Biochemist: The target is a DUF4258 domain-containing protein, perhaps one domain of it, and the binder is a nanobody. Numbers simply run along each chain as shown, not by an antibody scheme.

Target sequence: MQRVRVTRNARKHRVSKHRIVAAMRHCGVPVIQEDGSLYYQGRDTSGRLTEVVAVEADDGDLIITHAMPKEWKR

Starting binder sequence: QVQLVESGGGLVQAGGSLRLSCAASGYSYSLKYMGWFRQAPGKEREGVAAMFRRTNITLYADSVKGRFTISRDKGKNTVYLQMDSLKPEDTATYYCAALGRDPKGMYKYQWGQGTQVTVSS

Structure prediction before any mutation:
């Protein structure tokens, strides 16, 4: 997997980088959104369904802009 | 306008194999990738495998790695999904997807109507 960097805003739901990477690997195939961002939905190491949004930087790294448990807020 | 036609679905016993194909017609310039998504009843649609057109880079869902193989024909907009060692949890409607850019430069998916894969135990 490409190198992953997590933005400050993406951390607001307290999903650790370890859980983010696990969800992305479990998903494997993101949906590419209209603006070119990558949408992942996969299970983390605890089995919790997690959504992650990334953009690809010019250097090839994945910049995580959003990460949140799917069942957040009931 | 891209039209996608899937074929190859069916009923198979666990451990069996199926090969799906998806032909893109009505050629839209600049297809970025083609691939497969699936949806089981009561579940959200999930990505299974994708292949990027220019680089031939492949992606797989973790649940299918080592069992499924995506490939394509040279010079054609046709992709295949070879599904080996099938399990009951692979039962789903499989949708071909093609990603291209519209005239405004936005990424847009085109979807097939789906083909059913049923894996019995």
């Amino acid at each position: 997997m490409q190198r992953v960097r997590v933005t400050r805003n993406a951390r607001k739901h307290r999903v650790s980088k370890h859980r983010i990477v696990a969800a992305m690997r479990h998903c494997g195939v993101p949906v590419i959104q209209e603006d070119g961002s990558l949408y992942y939905q996969g299970r983390d190491t605890s089995g919790r369904l997690t959504e992650v949004v990334a953009v690809e930087a010019d250097d090839g790294d994945l910049i995580i802009t959003h990460a949140m448990p799917k069942e957040w807020k009931r | 306008q891209v039209q996608l036609v899937e074929s190859g679905g069916g009923l198979v016993q666990a451990g069996g194999s199926l090969r799906l194909s998806c032909a893109a017609s009505g050629y839209s310039y600049s297809l970025k990738y083609m691939g497969w998504f699936r949806q089981a009843p009561g579940k959200e649609r999930e990505g299974v495998a994708a292949m990027f057109r220019r680089t031939n880079i492949t992606l797989y869902a973790d649940s299918v790695k080592g069992r499924f193989t995506i490939s394509r024909d040279k010079g054609k907009n046709t992709v295949y999904l070879q599904m080996d060692s099938l399990k009951p949890e692979d039962t789903a409607t499989y949708y071909c997807a093609a990603l291209g850019r519209d005239p405004k430069g936005m990424y847009k998916y085109q979807w097939g109507q789906g083909t059913q894969v049923t894996v019995s135990s």

How does this starting design sit?

Structural biologist: Everything here is computed: the structures are models, and no laboratory affinities back the binding calls. In the starting model, the binder's CDR3 does much of the work. Its Y107 lies against target I32, E34 and G36, and shares a backbone-to-backbone hydrogen bond with E34. Binder K108 forms a salt bridge with E34, while M106 touches that same glutamate. Binder Y109 covers V31 and I32, and its side chain hydrogen-bonds to the backbone of I32. L99 and, from CDR1, Y33 also meet I32. Framework residues help at the edge: F37 touches V31, E44 hydrogen-bonds to Q41, and D62 pairs with H26 through backbone.

Biochemist: The first step replaces two CDR3 tyrosines, Y107→K and Y109→L. If you can, please tell me: does the binder become less sticky toward the target?

Structural biologist: No, it is predicted to become far stickier, so this variant is the new parent sequence. The pose shifts. K107 merely grazes target D35 and V55, while L109 keeps I32 but gives up the tyrosine's hydrogen bond. Elsewhere, binder Y33 gains L38, F37 trades V31 for V29 and I32, and the E44 and D62 hydrogen bonds vanish. A positive lysine plausibly suits the acidic surroundings better than tyrosine, but the two substitutions arrive together and neither can claim the gain.

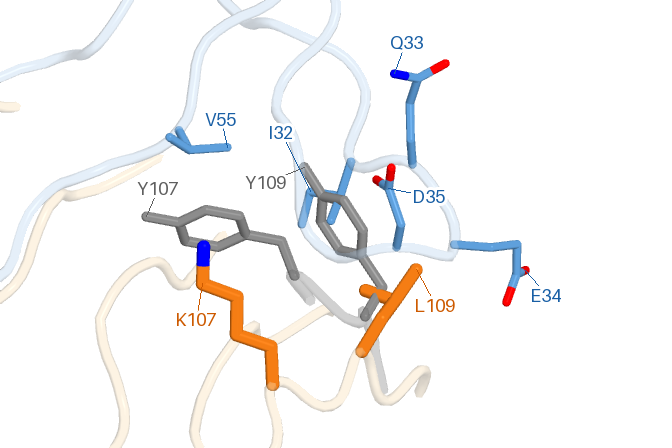
Close-up of Y107→K and Y109→L, with the old side chains gray, the new ones orange and target residues I32, Q33, E34, D35 and V55 blue; the old binder is laid onto the new pose. The close-ups each come from a single predicted structure, whose polar contacts are dashed; the text counts only contacts that most of the models share.

Biochemist: Next come Y33→F in CDR1 and T55→S in CDR2. Is this variant a poorer binder than the parent sequence?

Structural biologist: Yes, a much poorer binder by prediction, and the parent stays. There, Y33 rests on target P30, I32 and L38, and T55 brushes Q2 and G60. The variant has no reliable modelled placement, so its new contacts can't be read. Each substitution removes only a small group, and the contacts don't explain so large a drop.

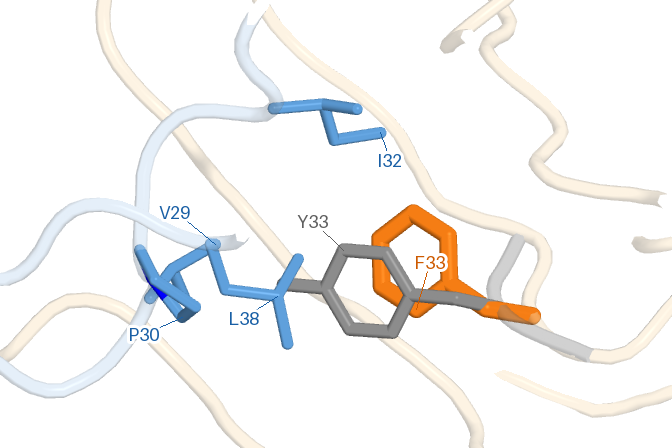
Close-up of Y33→F, laid onto the earlier design's pose, with target residues V29, P30, I32 and L38.

Biochemist: The next step combines Y33→L in CDR1, R54→V in CDR2 and L99→V in CDR3. Is it predicted to bind the target less well than the parent does?

Structural biologist: No; better binding is predicted, and all three substitutions are carried forward. L33 keeps target I32 and L38 but leaves P30. The R54 side chain had hydrogen-bonded to the backbones of D58 and D59; V54 loses that and sits against G60. V99 touches I32 as well as G36. Nearby, binder K32 now reaches E56, and the K107 side chain hydrogen-bonds to E56's backbone. Aliphatic side chains probably suit the I32 and L38 surface, though the three effects can't be separated.

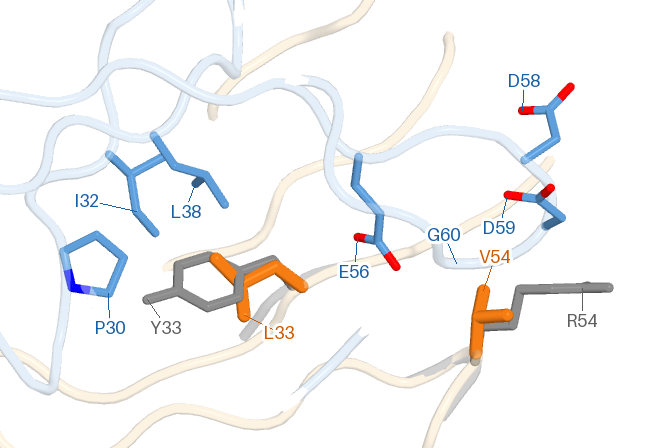
Close-up of R54→V and Y33→L, with target residues P30, I32, L38, E56, D58, D59 and G60.

Biochemist: Now L33→G, V54→L, R101→L and K108→R, the last two in CDR3. When comparing with the parent sequence, could you tell me whether binding improves?

Structural biologist: No, predicted binding declines sharply, and the parent is kept. In it, L33 covers target I32 and L38, V54 lies on G60, R101 forms a salt bridge with D58, and K108 skims E34. The model can't place the variant with confidence. One likely factor is that glycine has no side chain with which to cover I32 and L38.

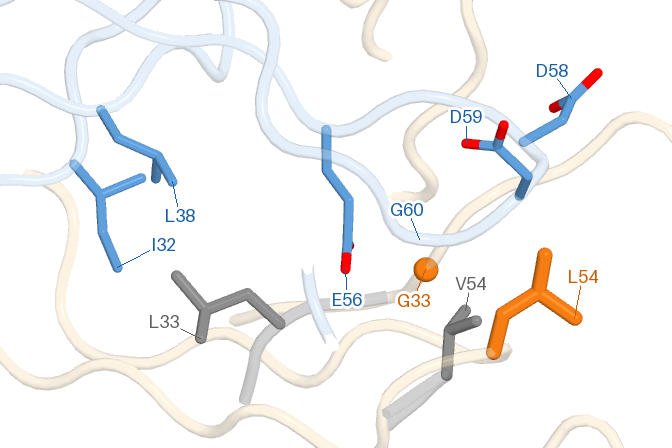
Close-up of V54→L and L33→G, with target residues I32, L38, E56, D58, D59 and G60.

Biochemist: Then N56→G in CDR2, with M106→K and K108→S in CDR3. If these were the only differences from the parent sequence, would binding remain the same?

Structural biologist: Yes, it is predicted to stay about the same, and the substitutions are not adopted. Binder positions 56 and 106 have no lasting target contact before or after. K108 lightly touches E34, and S108 lightly touches E34, D35 and G36. These positions probably contribute little in this pose.

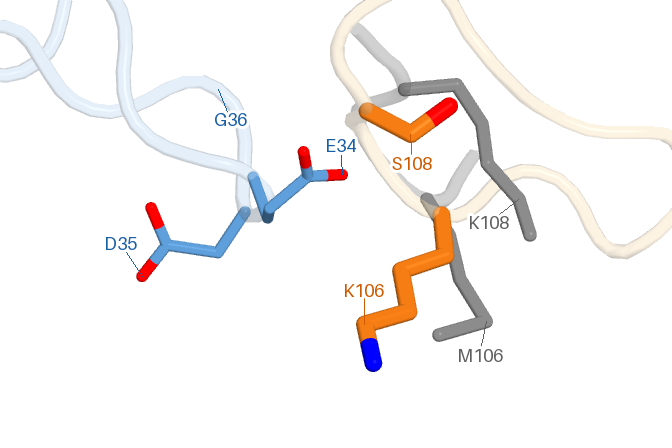
Close-up of K108→S and M106→K, with target residues E34, D35 and G36.

Biochemist: The next step brings L33→H, F52→W in CDR2, R101→P and L109→I. Does the binder become less sticky?

Structural biologist: Yes, far less sticky by prediction; the parent stands. Its F52 nestles among target Q2, L38, E56 and L62, L33 covers I32 and L38, R101 pairs with D58, and L109 spans I32, Q33 and E34. No dependable pose emerges for the variant. Tryptophan is larger than phenylalanine and may not fit at 52, but three other changes accompany it.

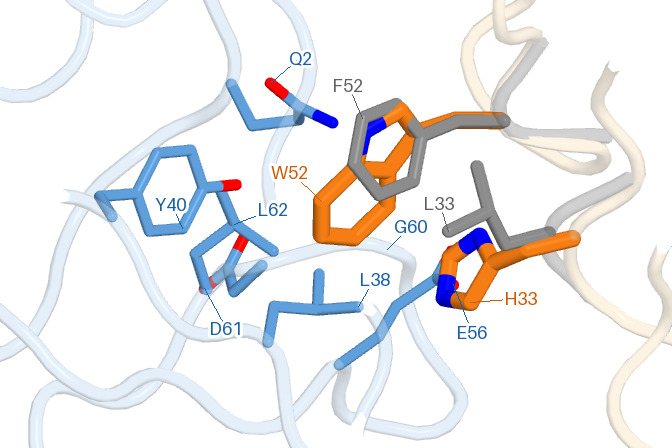
Close-up of F52→W and L33→H, laid onto the earlier design's pose, with target residues Q2, L38, Y40, E56, G60, D61 and L62.

Biochemist: Now A50→R and L59→I in CDR2, with K107→T and L109→G in CDR3. Is this variant a poorer binder than the parent sequence?

Structural biologist: Yes, it is predicted to be much poorer, so nothing changes in the parent. There, A50 just reaches target V29, L59 lies along G28 and V29, K107 touches V55 and hydrogen-bonds to E56's backbone, and L109 covers I32, Q33 and E34. The variant's placement is too uncertain to interpret. A bulky, charged arginine beside V29 is one plausible culprit.

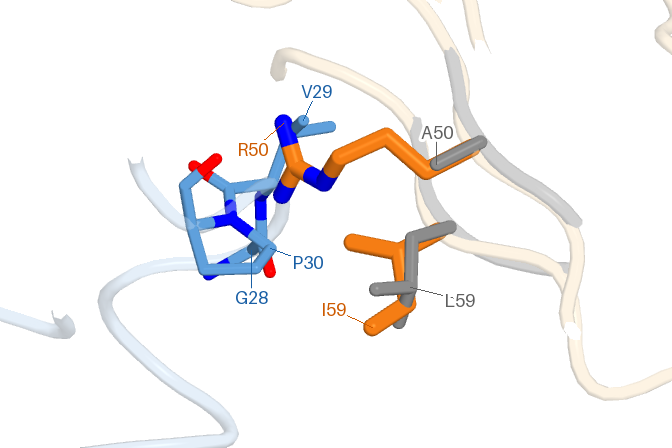
Close-up of L59→I and A50→R, laid onto the earlier design's pose, with target residues G28, V29 and P30.

Biochemist: Next are L33→V, R101→S and L109→F. Is this variant predicted to bind less well than the parent?

Structural biologist: Yes, much weaker binding is predicted, and the parent remains. V33 still meets target I32 but loses L38. S101 has no lasting contact, so the salt bridge to D58 is gone. F109 keeps I32, Q33 and E34. Binder F52 also loses L62, and V99 loses I32. The shorter valine probably covers less of the hydrophobic surface, although its share of the drop is unknown.

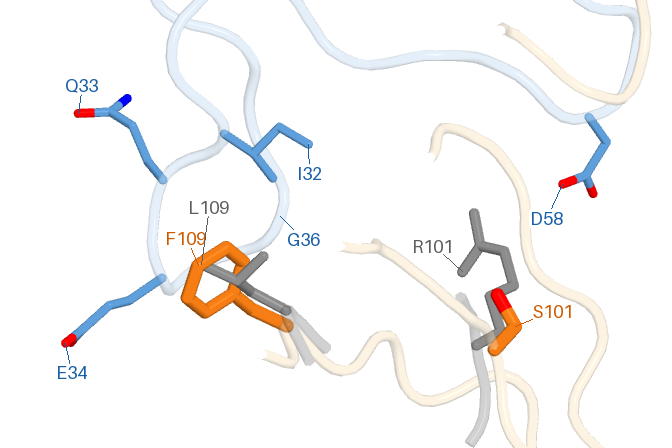
Close-up of L109→F and R101→S, with target residues I32, Q33, E34, G36 and D58.

Biochemist: The following step pairs T55→R with R101→L. Compared with the parent sequence, has binding improved?

Structural biologist: No, predicted binding is on a par, and the parent is retained. T55 rests on target Q2 and G60; the R55 side chain instead hydrogen-bonds to D59's backbone. L101 loses the salt bridge with D58 and finds no steady partner, while binder I57 lets go of M1. Perhaps the arginine gained at 55 offsets the one lost at 101, since both positions lie near acidic residues.

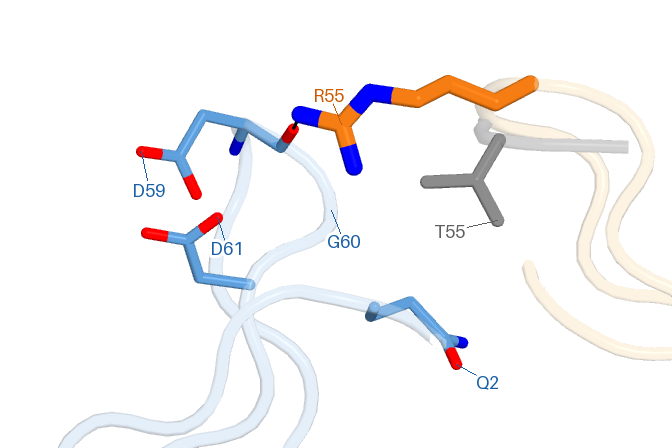
Close-up of T55→R, with target residues Q2, D59, G60 and D61.

Biochemist: Now F52→Y, V54→D, R101→Y and K107→E. If these were the only differences from the parent sequence, would binding remain the same?

Structural biologist: No, it would decrease greatly, according to the predictions, and the parent is unchanged. F52 touches target Q2, L38, E56 and L62; V54 sits on G60; R101 pairs with D58; K107 meets V55 and hydrogen-bonds to E56's backbone. The variant yields no trustworthy pose. The new negative charges at 54 and 107 would probably be repelled by the target's acidic residues nearby.

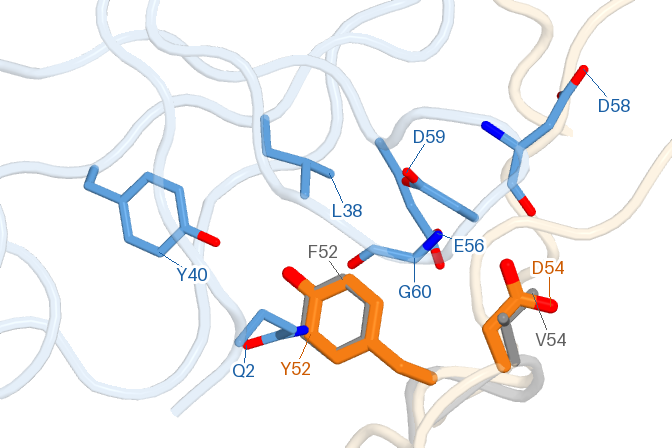
Close-up of F52→Y and V54→D, laid onto the earlier design's pose, with target residues Q2, L38, Y40, E56, D58, D59 and G60.

Biochemist: Next, K32→R in CDR1, R53→L and I57→N in CDR2, and M106→K in CDR3. Does the binder become less sticky?

Structural biologist: No, it is predicted to become stickier, by a clear margin, and this variant becomes the parent sequence. K32 touches target E56 and has a salt bridge with D58. R32 touches both acids, forms its salt bridge with E56, and hydrogen-bonds through its side chain to the backbones of A57 and D58. N57 adds a hydrogen bond to Q2, where I57 only touched M1 and Q2. Positions 53 and 106 lack steady contacts throughout. Some contacts disappear: L33 with L38, F52 with E56, V54 with G60. Arginine can make more hydrogen bonds than lysine, which may help, but the four substitutions aren't separated.

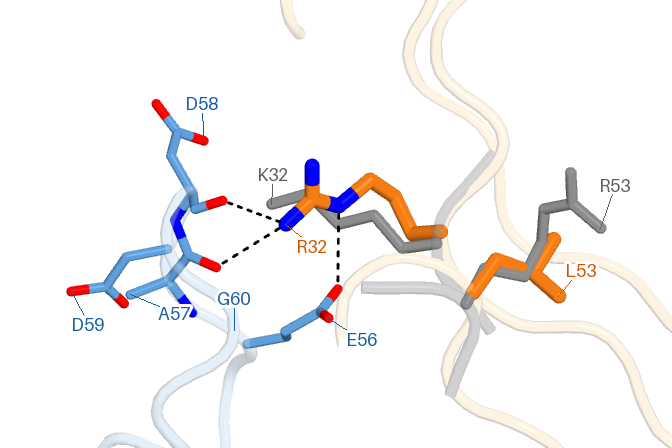
Close-up of K32→R and R53→L, with target residues E56, A57, D58, D59 and G60.

Biochemist: Then L33→F, V54→T and L109→G. Is this variant a poorer binder than the parent sequence?

Structural biologist: Yes, a poorer binder is predicted, and the parent holds. F33 adds target P30 and L38 to I32. T54 hydrogen-bonds to E56, where V54 only skimmed E56, D58, D59 and G60. G109 keeps the backbone hydrogen bond with E34 but loses the leucine's cover over I32, Q33 and E34. Binder F37 gains P30 and V31, V99 gains I32, and T55 loses Q2 and G60. Losing the side chain at 109 probably outweighs the gains.

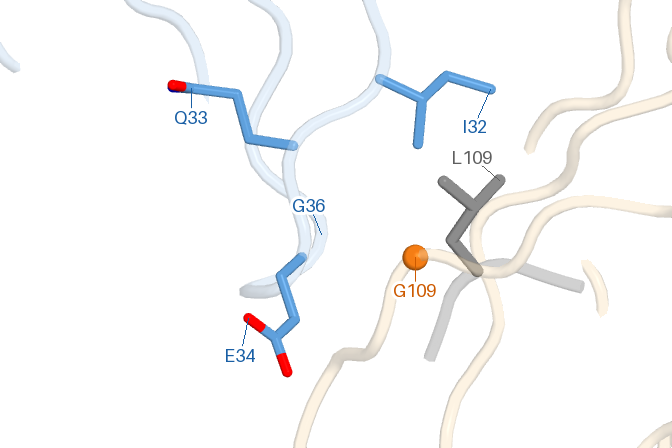
Close-up of L109→G, with target residues I32, Q33, E34 and G36.

Biochemist: The next step has F52→L, V99→A, R101→I and L109→I. Is the variant predicted to bind less well than the parent?

Structural biologist: Yes, much weaker binding is predicted, and the parent stays. The pose shifts. L52 keeps target L38 and gains E56 but drops Q2 and L62. A99 barely reaches D35 and G36, where V99 sat firmly on G36. I101 swaps the D58 salt bridge for V55, and I109 touches D35 instead of I32, Q33 and E34, without the backbone hydrogen bond. R32 loses its salt bridge and hydrogen bonds, while T55 gains a hydrogen bond to E56. The smaller side chains at 52 and 99 may fill the interface less well.

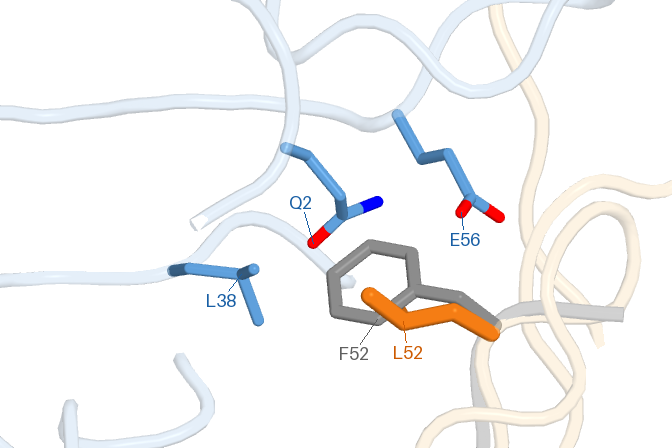
Close-up of F52→L, with the old binder laid onto the new pose and target residues Q2, L38 and E56.

Biochemist: Now R32→T, F52→N, L59→F and V99→E. Compared with the parent sequence, has binding improved?

Structural biologist: No, predicted binding falls sharply; the parent is kept. In it, R32 pairs with target E56 and hydrogen-bonds to the backbones of A57 and D58, F52 covers Q2, L38 and L62, L59 grazes G28, V29 and P30, and V99 rests on G36. The variant has no pose worth reading. Uncharged threonine cannot replace the salt bridge at 32, a likely part of the loss.

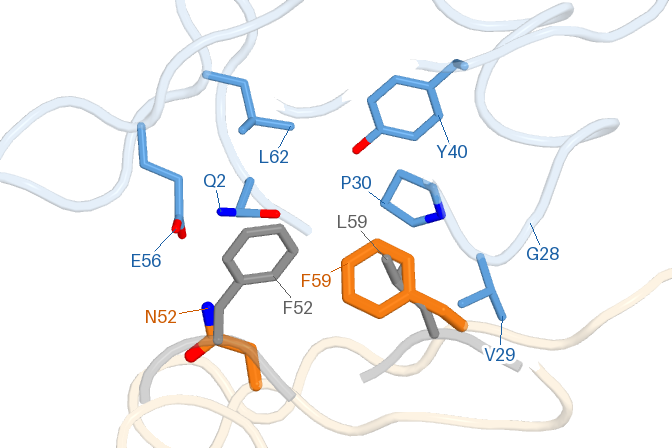
Close-up of L59→F and F52→N, with target residues Q2, G28, V29, P30, Y40, E56 and L62.

Biochemist: Next come R32→N, F52→L, L59→Y and L109→Q. If these were the only differences from the parent sequence, would binding remain the same?

Structural biologist: No, a large decrease is predicted, and the parent is unchanged. The contacts at stake are R32's with target E56, A57 and D58, F52's with Q2, L38 and L62, L59's light touch on G28, V29 and P30, and L109's with I32, Q33 and E34. Again the variant can't be placed reliably. Polar glutamine is probably a poor substitute for leucine against I32, but it isn't tested alone.

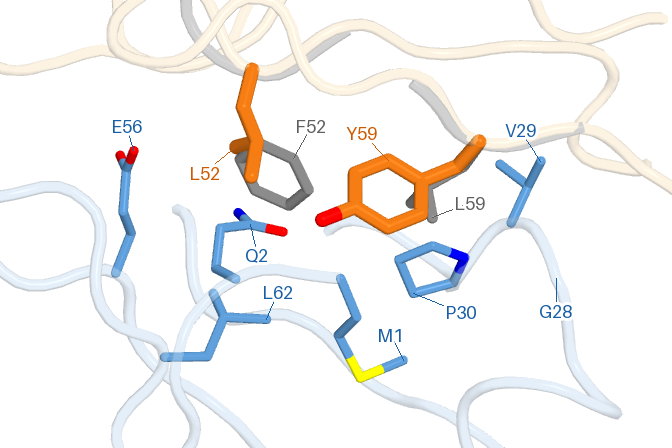
Close-up of F52→L and L59→Y, laid onto the earlier design's pose, with target residues M1, Q2, G28, V29, P30, E56 and L62.

Biochemist: The following step is L33→K with N57→S. Does the binder become less sticky?

Structural biologist: Yes, far less sticky by prediction, so the parent remains. Its L33 lies on target I32, and N57 touches and hydrogen-bonds to Q2. The variant's pose is unresolved. A charged lysine probably sits badly against hydrophobic I32, though the serine's effect can't be separated from it.

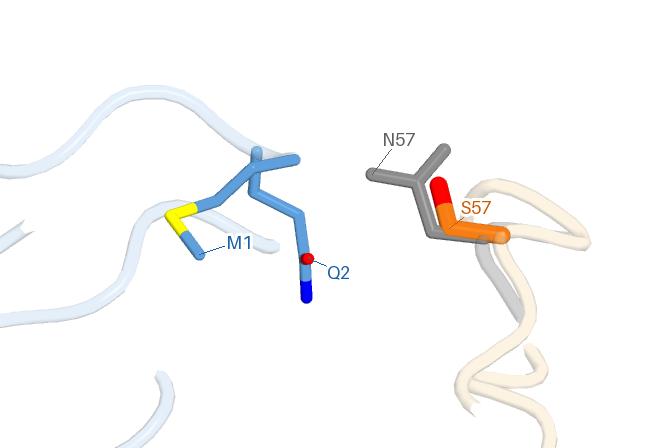
Close-up of N57→S, laid onto the earlier design's pose, with target residues M1 and Q2.

Biochemist: Then R32→Y, F52→R, K108→R and L109→K. Is this variant a poorer binder than the parent sequence?

Structural biologist: Yes, a far poorer one by prediction, and the parent stands. Y32 keeps only its contact with target E56. R52 hydrogen-bonds to Q2 and Y40 and still touches Q2 and L62, but loses L38. R108 loses the light touch on E34. K109 keeps I32, Q33 and E34 and adds a salt bridge with E34, but loses the backbone hydrogen bond. T55 also leaves G60, and N57 loses some of its contact with Q2. The new polar contacts apparently don't repay the loss of R32's charge and hydrogen bonds.

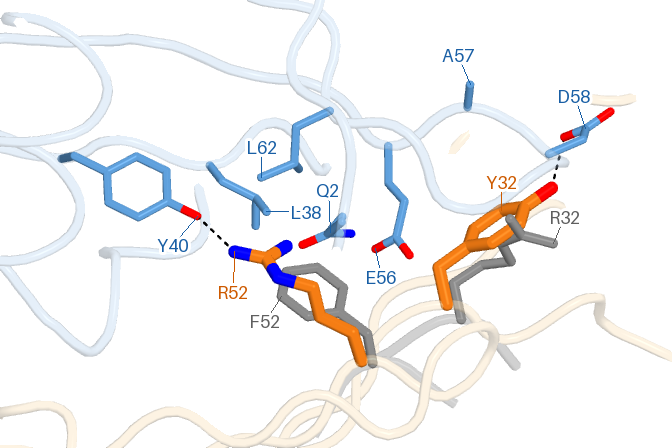
Close-up of F52→R and R32→Y, with target residues Q2, L38, Y40, E56, A57, D58 and L62.

Biochemist: Now R32→H, L33→V and A50→F. Is this variant predicted to bind less well than the parent?

Structural biologist: Yes, weaker binding is predicted, and the parent is retained. H32 touches and hydrogen-bonds to target D58 but loses the salt bridge with E56. V33 leaves I32 and only brushes E56. F50 gains V29, P30, I32 and L38, while F52, V54 and L59 pick up E56, G60 and G28 respectively. L109, however, loses Q33 and its backbone hydrogen bond with E34. The added hydrophobic contact apparently doesn't make up for what is lost.

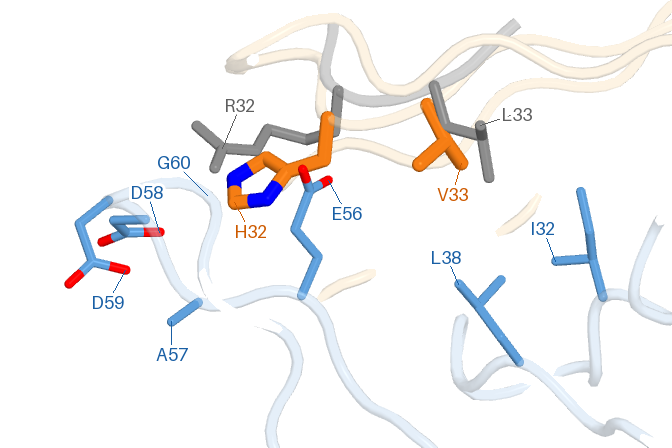
Close-up of R32→H and L33→V, with target residues I32, L38, E56, A57, D58, D59 and G60.

Biochemist: With every step told, which sequence is the overall best?

Structural biologist: The parent that arose with K32→R, R53→L, I57→N and M106→K. It is predicted to bind far better than the starting design.

Final binder sequence: QVQLVESGGGLVQAGGSLRLSCAASGYSYSLRLMGWFRQAPGKEREGVAAMFLVTNNTLYADSVKGRFTISRDKGKNTVYLQMDSLKPEDTATYYCAAVGRDPKGKKKLQWGQGTQVTVSS

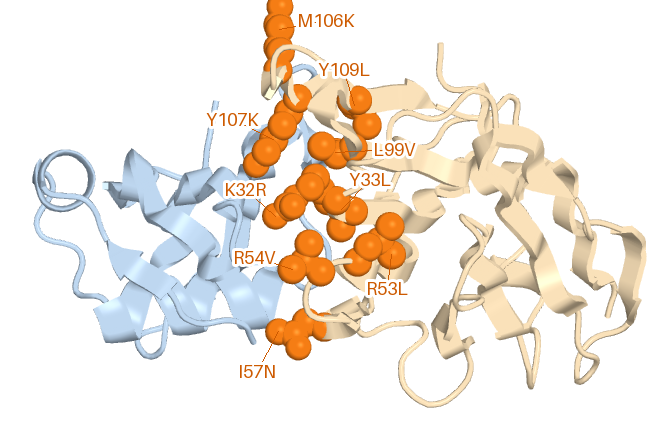
The whole final complex, with the target pale blue, the binder pale orange, and the side chains that differ from the start as orange spheres.

Biochemist: So what does this target want from a binder?

Structural biologist: The predictions favor hydrophobic side chains over the target's I32 and L38, ringed by positive charge facing its acids. At binder positions 33 and 109, leucine is the best residue found; glycine, lysine and even other hydrophobics all come in losing combinations. Phenylalanine at 52 is worth keeping, since every replacement accompanies a large predicted loss, though never alone. Valine at 99 suits the spot by G36; alanine and glutamate appear only in losing sets.

Arginine at 32 is favored for E56 and D58, and lysine at 107 for E56's backbone. R101 pairs with D58 but may be dispensable when another arginine sits at 55. Asparagine at 57 is a reasonable choice for Q2, and a small residue at 50 seems safer than a bulky one.

Avoid adding negative charge near E34, E56, D58 and D59, or stripping away several anchors together. Positions 56, 106 and 108 look more tolerant. Most substitutions were tested in groups, so these are leanings, best checked one at a time.